Mutating a minibinder against a bacterial four-helix bundle protein

The target is a four-helix bundle protein from bacteria.

Target sequence: MGVSIVSKTNFKELKIWQIAKDIAVDVYKITDSSSIKNDFSLRDQMRRAAVSIASNIAEGNDRESNKEFIRFLYISKGSCSELITQLMIAKEIGYIGSIEADALEEKIQKASQMIGSLIKSLYKLVNE

Starting binder sequence: MSNKRLASIVLEMLKGLEPDDDDATEALVSYIFVRLRRNLGLDEITEDEVRYLVKQAIKILKAQ

The predicted pose of the binder on its target:
């Protein structure tokens, strides 16, 4: 019985989680460069914000109620905005090249838009 | 559960929802897929089947 329940609770099937997890992996790779590697403060902040996007989606999904899921999805969107801010700072001070930074920003923006769209859908269901 | 009853459940879940684009639709499809399996025990449904049901429901709702 546990095997079936574990399969059913799998936030890994959520598209928004999959994209958020990929963003976190990309952030770890991009912040492992020599330019940002020694700036522990910004590097660790970016990694924390990136992981938070996926983690809050997973946690909200496990709460079962749509109202709670919406709350965690808003937290995930907040982490998207935080990460974009940190990424733009890293770009401006020269830690991350423009091509890499712009590609990652686009991915984060897409994730944020998808999360926002799901929030709107779920919000209508809760307020019915 | 019959396919007709499942289609009705998905249609009711989508009533009043307006996905903006393909990405919004995919986020919703995966959400419905997870919830149908978890909440209704529909372990044998695939995400492609859910996508089909969601797209059919959207067509029905747009025609109204």
């Amino acid at each position: 019985m546990g095997v079936s329940i574990v399969s059913k609770t799998n936030f890994k099937e959520l598209k928004i989680w999959q994209i958020a997890k990929d963003i976190a992996v990309d952030v770890y790779k991009i912040t492992d460069s020599s330019s940002i590697k020694n700036d522990f403060s910004l590097r660790d902040q970016m990694r924390r914000a990136a992981v938070s996007i996926a983690s809050n989606i997973a946690e909200g999904n496990d709460r079962e109620s749509n109202k709670e899921f919406i709350r965690f999805l808003y937290i995930s969107k907040g982490s998207c905005s935080e990460l974009i801010t940190q990424l733009m700072i890293a770009k401006e001070i020269g830690y991350i090249g423009s091509i890499e930074a712009d590609a990652l920003e686009e991915k984060i923006q897409k994730a944020s838009q998808m999360i926002g769209s799901l929030i709107k859908s779920l919000y209508k269901l809760v307020n019915e | 559960m019959s396919n007709k009853r499942l289609a009705s459940i998905v249609l009711e879940m989508l009533k009043g929802l307006e996905p903006d684009d393909d990405d919004a639709t995919e986020a919703l499809v995966s959400y419905i897929f997870v919830r149908l399996r978890r909440n209704l025990g529909l372990d044998e449904i695939t995400e492609d089947e859910v996508r089909y049901l969601v797209k059919q429901a959207i067509k029905i709702l747009k025609a109204q």

Every structure and every effect on binding described here comes from computation, not from experiment.

Trial 1. Mutating binder glutamate 18 to tyrosine is predicted to diminish binding, so the starting sequence remains the working design. Neither side chain at this loop position holds on to the target, but binder Arg38 loses its salt bridge to target Glu64, which suggests an indirect cost.

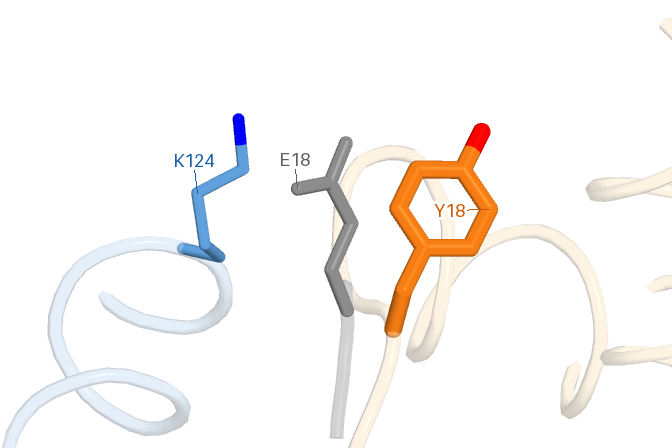
Glutamate 18 to tyrosine near target Lys124, with the old side chain gray, the new one orange and the target residue blue. Each close-up shows one of several predicted models, with close polar atoms joined by dashes; only those that persist from model to model count as bonds in the text.

Trial 2. Aspartate 20 to glutamate and arginine 37 to lysine are together predicted to stabilize the complex, and both are kept. In the loop, binder Asp20 only grazes target Lys120, whereas the longer Glu20 hydrogen-bonds to target Ser117. On helix 2, position 37 gives up its hydrogen bond to target Ser7. Glutamate's extra reach may help, but the two effects cannot be separated.

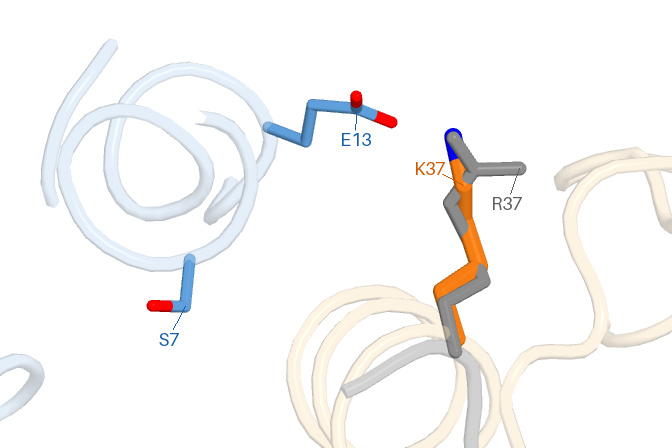
Arginine 37 to lysine, with target Ser7 and Glu13.

Trial 3. Lysine 4 to glutamate leaves predicted binding essentially unchanged and is not adopted. Neither residue engages the target from this spot on helix 1, which probably explains why reversing the charge matters so little.

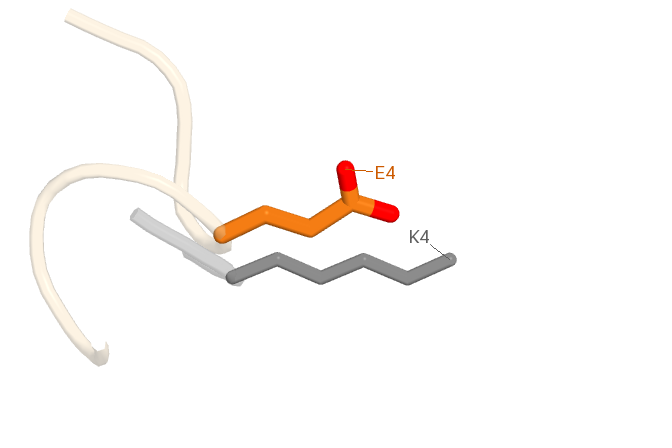
Lysine 4 to glutamate, with no target residue close enough to show.

Trial 4. With lysine 37 changed to tyrosine, the design is expected to be a much weaker binder, and lysine stays. Neither residue makes a lasting target contact, and binder Met13, Lys15 and Arg35 actually gain interactions, so the contacts do not explain the drop. Removing a positive charge near target Glu13 is one possible cause.

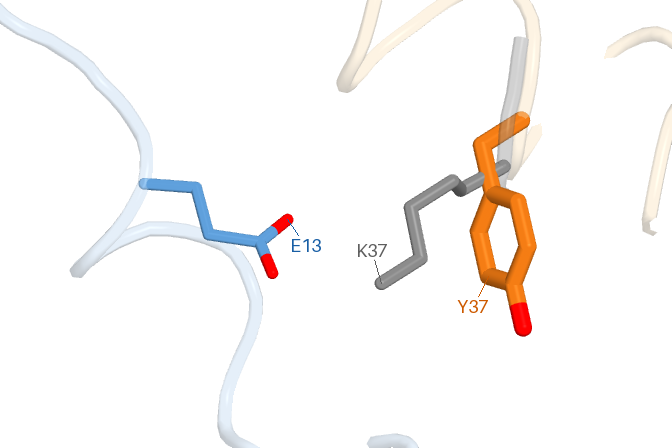
Lysine 37 to tyrosine, beside target Glu13.

Trial 5. Glutamate 18 to aspartate is predicted to boost binding and enters the working design. Residue 18 still lacks a target partner, but binder Met13 now rests against target Ser121 and Leu125, its backbone hydrogen-bonding to that serine. Binder Leu17 meanwhile draws back from target Ser121 and Lys124. The shorter acid may reshape the loop while preserving the charge that tyrosine removes.

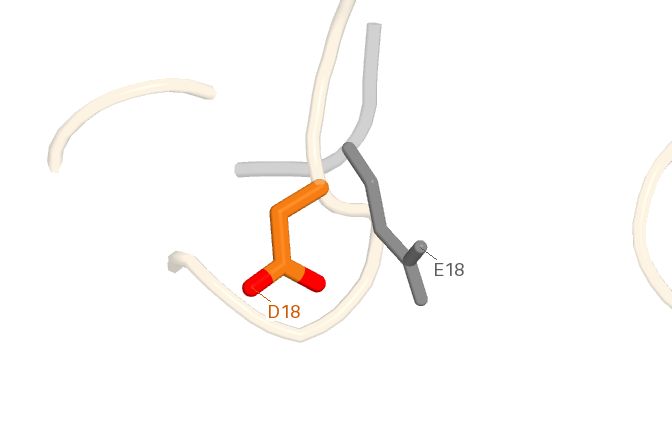
Glutamate 18 to aspartate, with the old binder overlaid on the new pose and no target residue near enough to draw.

Trial 6. Methionine 13 to leucine, on helix 1, has no appreciable effect on predicted binding, and methionine is retained. Leucine preserves the backbone hydrogen bond to target Ser121 and the packing against target Ser121 and Leu125, and adds target Leu122. One nonpolar side chain seems to serve about as well as the other.

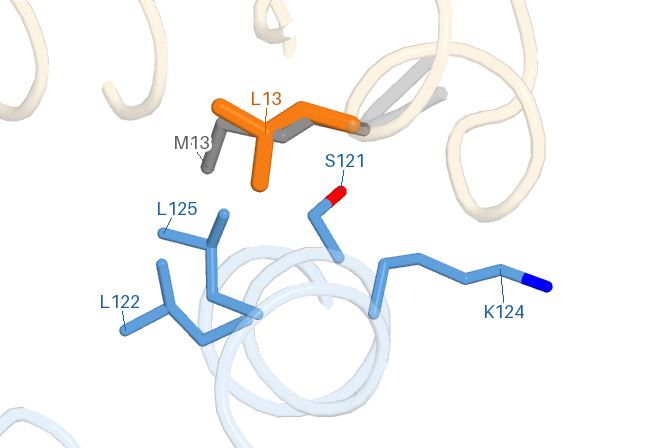
Methionine 13 to leucine, among target Ser121, Leu122, Lys124 and Leu125.

Trial 7. Methionine 13 to leucine, threonine 25 to leucine and tyrosine 31 to tryptophan are jointly predicted to leave stability about the same, and none is kept. Binder Leu13 again reaches target Leu122, while position 25 remains unengaged. Binder Trp31 keeps tyrosine's contacts with target Phe69, Leu118, Leu122 and Leu125 and adds target Leu14, but forfeits the hydrogen bond to target Asn66. Binder Arg35 also releases target Asn61, so nonpolar gains and polar losses may cancel.

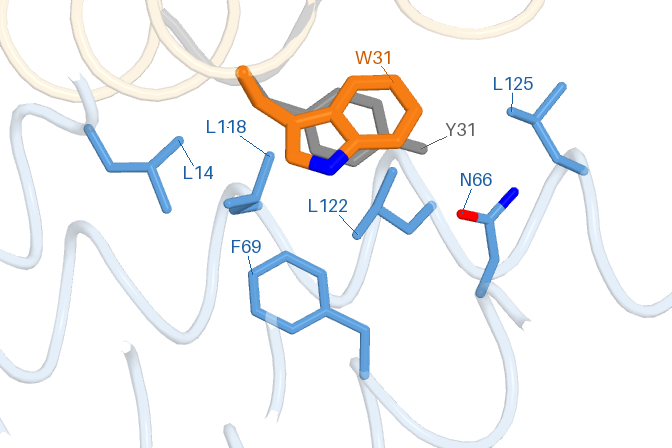
Tyrosine 31 to tryptophan, with target Leu14, Asn66, Phe69, Leu118, Leu122 and Leu125.

Trial 8. Combining glycine 16 to phenylalanine, leucine 28 to glutamine and arginine 38 to glutamine is predicted to destabilize the complex, and the set is dropped. Binder positions 16 and 28 previously only skim the target. Now the phenyl ring covers target Leu118, Ser121, Leu122 and Leu125, and binder Gln28 hydrogen-bonds to target Ser117 and Ser121. Position 38 moves from target Val6 to Lys8. However, the binder shifts and its Met13 loses its hold, so the new contacts may displace a better arrangement.

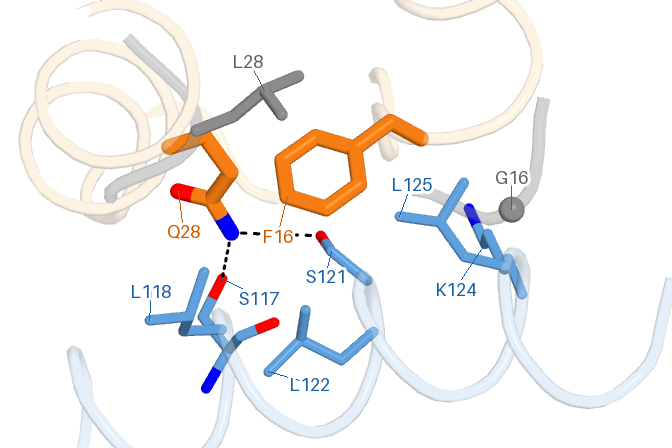
Glycine 16 to phenylalanine and leucine 28 to glutamine near target Ser117, Leu118, Ser121 and Leu125, with the old binder overlaid on the new pose.

Trial 9. Pairing leucine 28 to tyrosine with tyrosine 31 to tryptophan is predicted to diminish binding sharply, and the working design stands. Binder Tyr28 presses against target Leu118 and Ser121, which leucine only brushes. Position 31 loses target Leu118 and Asn66, and binder Met13 disengages. Two large rings a helical turn apart may be competing for one surface.

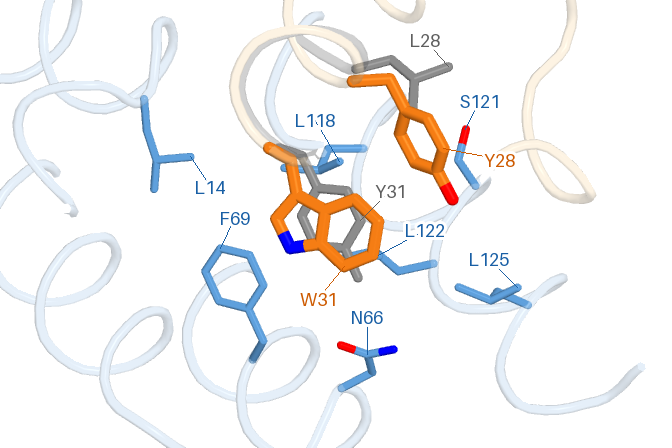
Leucine 28 to tyrosine and tyrosine 31 to tryptophan, facing target Phe69, Leu118, Ser121, Leu122 and Leu125.

Trial 10. Lysine 15 to glutamine, glutamate 26 to aspartate and alanine 27 to leucine are expected to give a far weaker binder, and are discarded. Position 15 loses its faint touch on target Lys124, binder Asp26 forms a salt bridge with target Lys15, and binder Leu27 settles against target Met114. Yet binder Tyr31 parts from target Asn66 and Phe69. Disturbing this aromatic anchor plausibly outweighs the local gains, though no single mutation can be blamed.

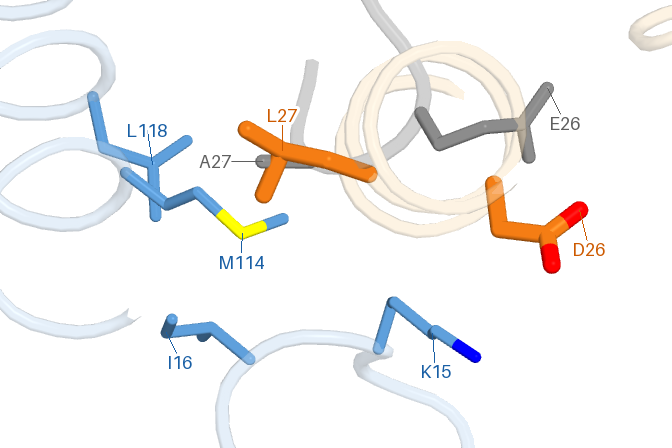
Alanine 27 to leucine and glutamate 26 to aspartate, with target Lys15, Ile16, Met114 and Leu118.

Trial 11. Tyrosine 31 to tryptophan alone is predicted to be roughly neutral and is not taken up. The larger ring again adds target Leu14, while the hydrogen bond to target Asn66 disappears and binder Arg35 lets go of target Asn61 and Arg63. This supports the idea of an even trade between packing and hydrogen bonding.

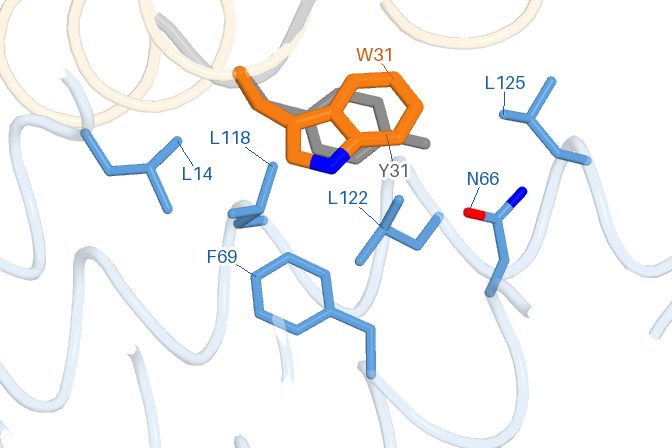
Tyrosine 31 to tryptophan, amid target Leu14, Asn66, Phe69, Leu118, Leu122 and Leu125.

Trial 12. Lysine 15 to glutamine, valine 34 to threonine and glutamate 47 to arginine are predicted to destabilize the complex severely, and all are rejected. Position 15 still just grazes target Lys124. Binder Thr34 keeps valine's contacts with target Asn10, Glu13 and Leu14 and adds a backbone hydrogen bond to that asparagine. From helix 3, binder Arg47 forms a salt bridge to target Glu13. Possible costs are a hydroxyl beside nonpolar target Leu14 and the loss of binder Arg35's bonds, although a similar loss is tolerated in trial 11.

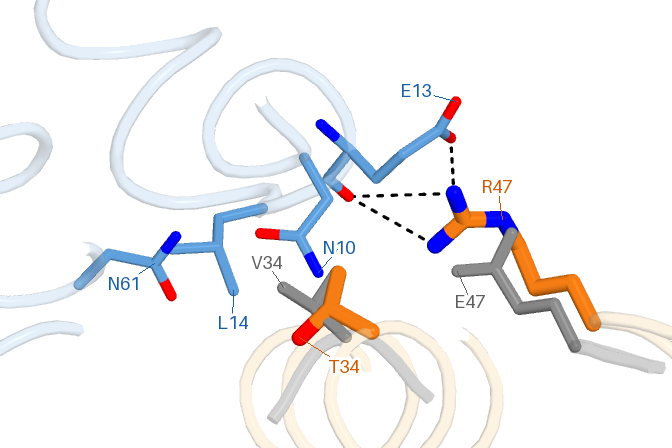
Valine 34 to threonine and glutamate 47 to arginine, with target Asn10, Glu13, Leu14 and Asn61.

Trial 13. Together, leucine 14 to alanine, tyrosine 31 to tryptophan and asparagine 39 to aspartate are predicted to boost binding, and all join the working design. Binder Trp31 again exchanges target Asn66 for target Leu14, while binder positions 14 and 39 have no firm target contact before or after. Binder Met13 detaches, but binder Lys15 gains a salt bridge to target Glu128 and binder Asp21 a hydrogen bond to target Ser117. Since tryptophan alone is neutral, the benefit seems to require at least one companion mutation.

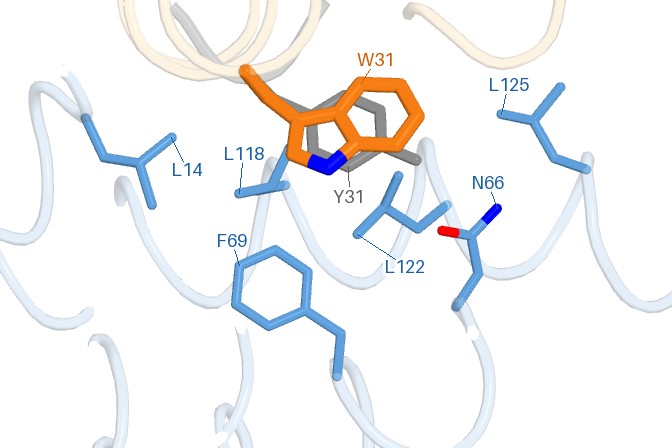
Tyrosine 31 to tryptophan, set against target Leu14, Asn66, Phe69, Leu118, Leu122 and Leu125.

Trial 14. Changing alanine 27 to methionine and tryptophan 31 to methionine is predicted to diminish binding greatly, so neither is retained. Binder Met27 spreads over target Lys15, Ile16, Ile19, Met114 and Leu118, well beyond alanine's reach. Binder Met31, however, loses target Leu122 and Leu125, and the newly gained bonds of binder Lys15 and Asp21 vanish. A flexible chain may cover this patch less well than a broad ring, and bulk at position 27 may also unseat the helix.

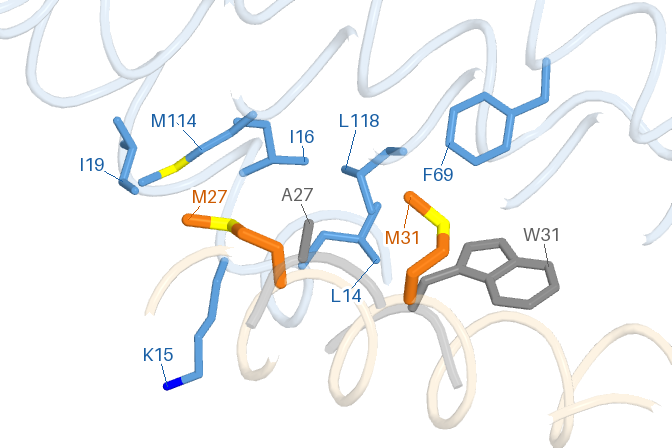
Alanine 27 and tryptophan 31 to methionine, near target Ile16, Phe69, Met114, Leu118, Leu122 and Leu125.

Trial 15. With leucine 28 to tyrosine as its only mutation, the design is expected to be a weaker binder, and leucine stays. The ring again turns a light touch on target Leu118 and Ser121 into close packing, while binder Lys15 loses its salt bridge to target Glu128. As in trials 8 and 9, closer contact here seems to come at the expense of interactions elsewhere.

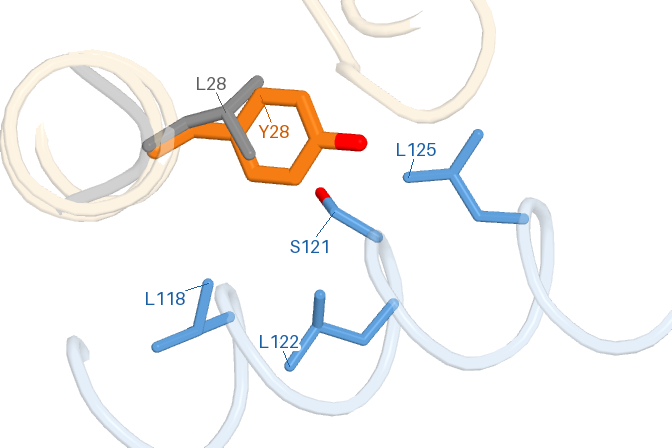
Leucine 28 to tyrosine, with target Leu118, Ser121, Leu122 and Leu125.

Trial 16. Leucine 17 to alanine is predicted to stabilize the complex and is kept. Both loop residues merely skim target Ser121, and binder Asp21 loses its hydrogen bond to target Ser117, so the contacts leave the gain unexplained. A smaller side chain may let the loop settle more easily.

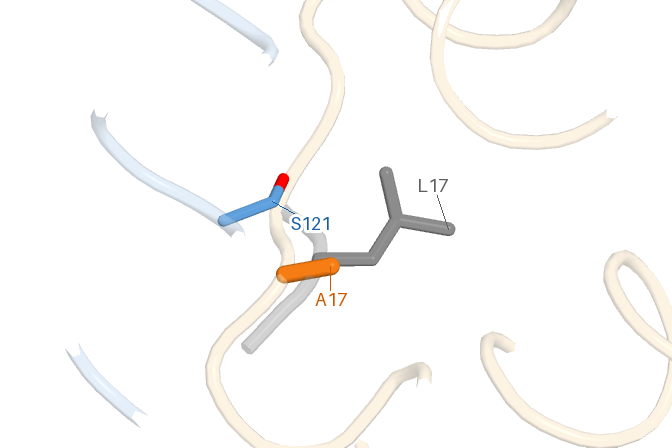
Leucine 17 to alanine, beside target Ser121.

The design from trial 16 is the best overall and is expected to be a far stronger binder than the start. It carries Ala14, Ala17, Asp18, Glu20, Trp31, Lys37 and Asp39.

Final binder sequence: MSNKRLASIVLEMAKGADPEDDDATEALVSWIFVRLKRDLGLDEITEDEVRYLVKQAIKILKAQ

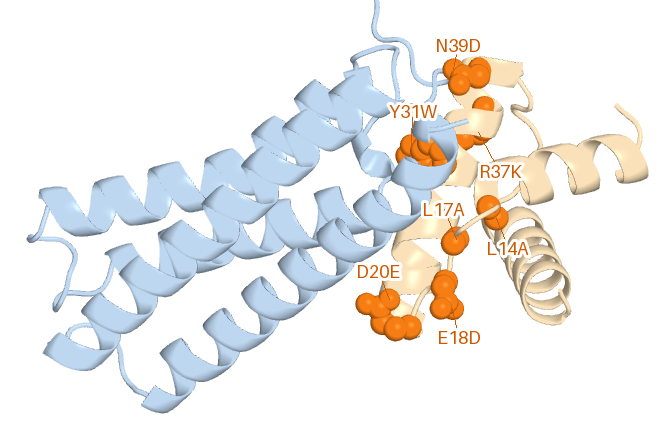
The final complex, with the target pale blue, the binder pale orange and side chains that differ from the start as orange spheres.

For this target, the predictions favor an interface carried by binder helix 2, with a large aromatic residue, tyrosine or tryptophan, at position 31 against target Phe69, Leu118, Leu122 and Leu125. Around it, small binder Ala27 meets target Met114, binder Ser30 hydrogen-bonds to the backbone of target Lys15, and nonpolar binder Phe33 and Val34 together cover target Glu13 and Leu14.

The modelled rim is polar and complementary in charge. Binder Asp23, Lys37 and Lys15 pair with target Lys110, Glu13 and Glu128, respectively, while binder Arg35 and Arg38 hydrogen-bond to target Asn66 and the backbone of target Asn61. In the binder's loop, the predictions prefer alanine at 17 and aspartate at 18, although neither grips the target.

The predictions disfavor tyrosine at binder positions 18, 28 and 37. Larger residues at 27, glutamine at 15, methionine at 31 and threonine at 34 also fare poorly, though they appear only in combinations. Added contacts often accompany weaker predicted binding, so each is best weighed against what the rest of the interface gives up.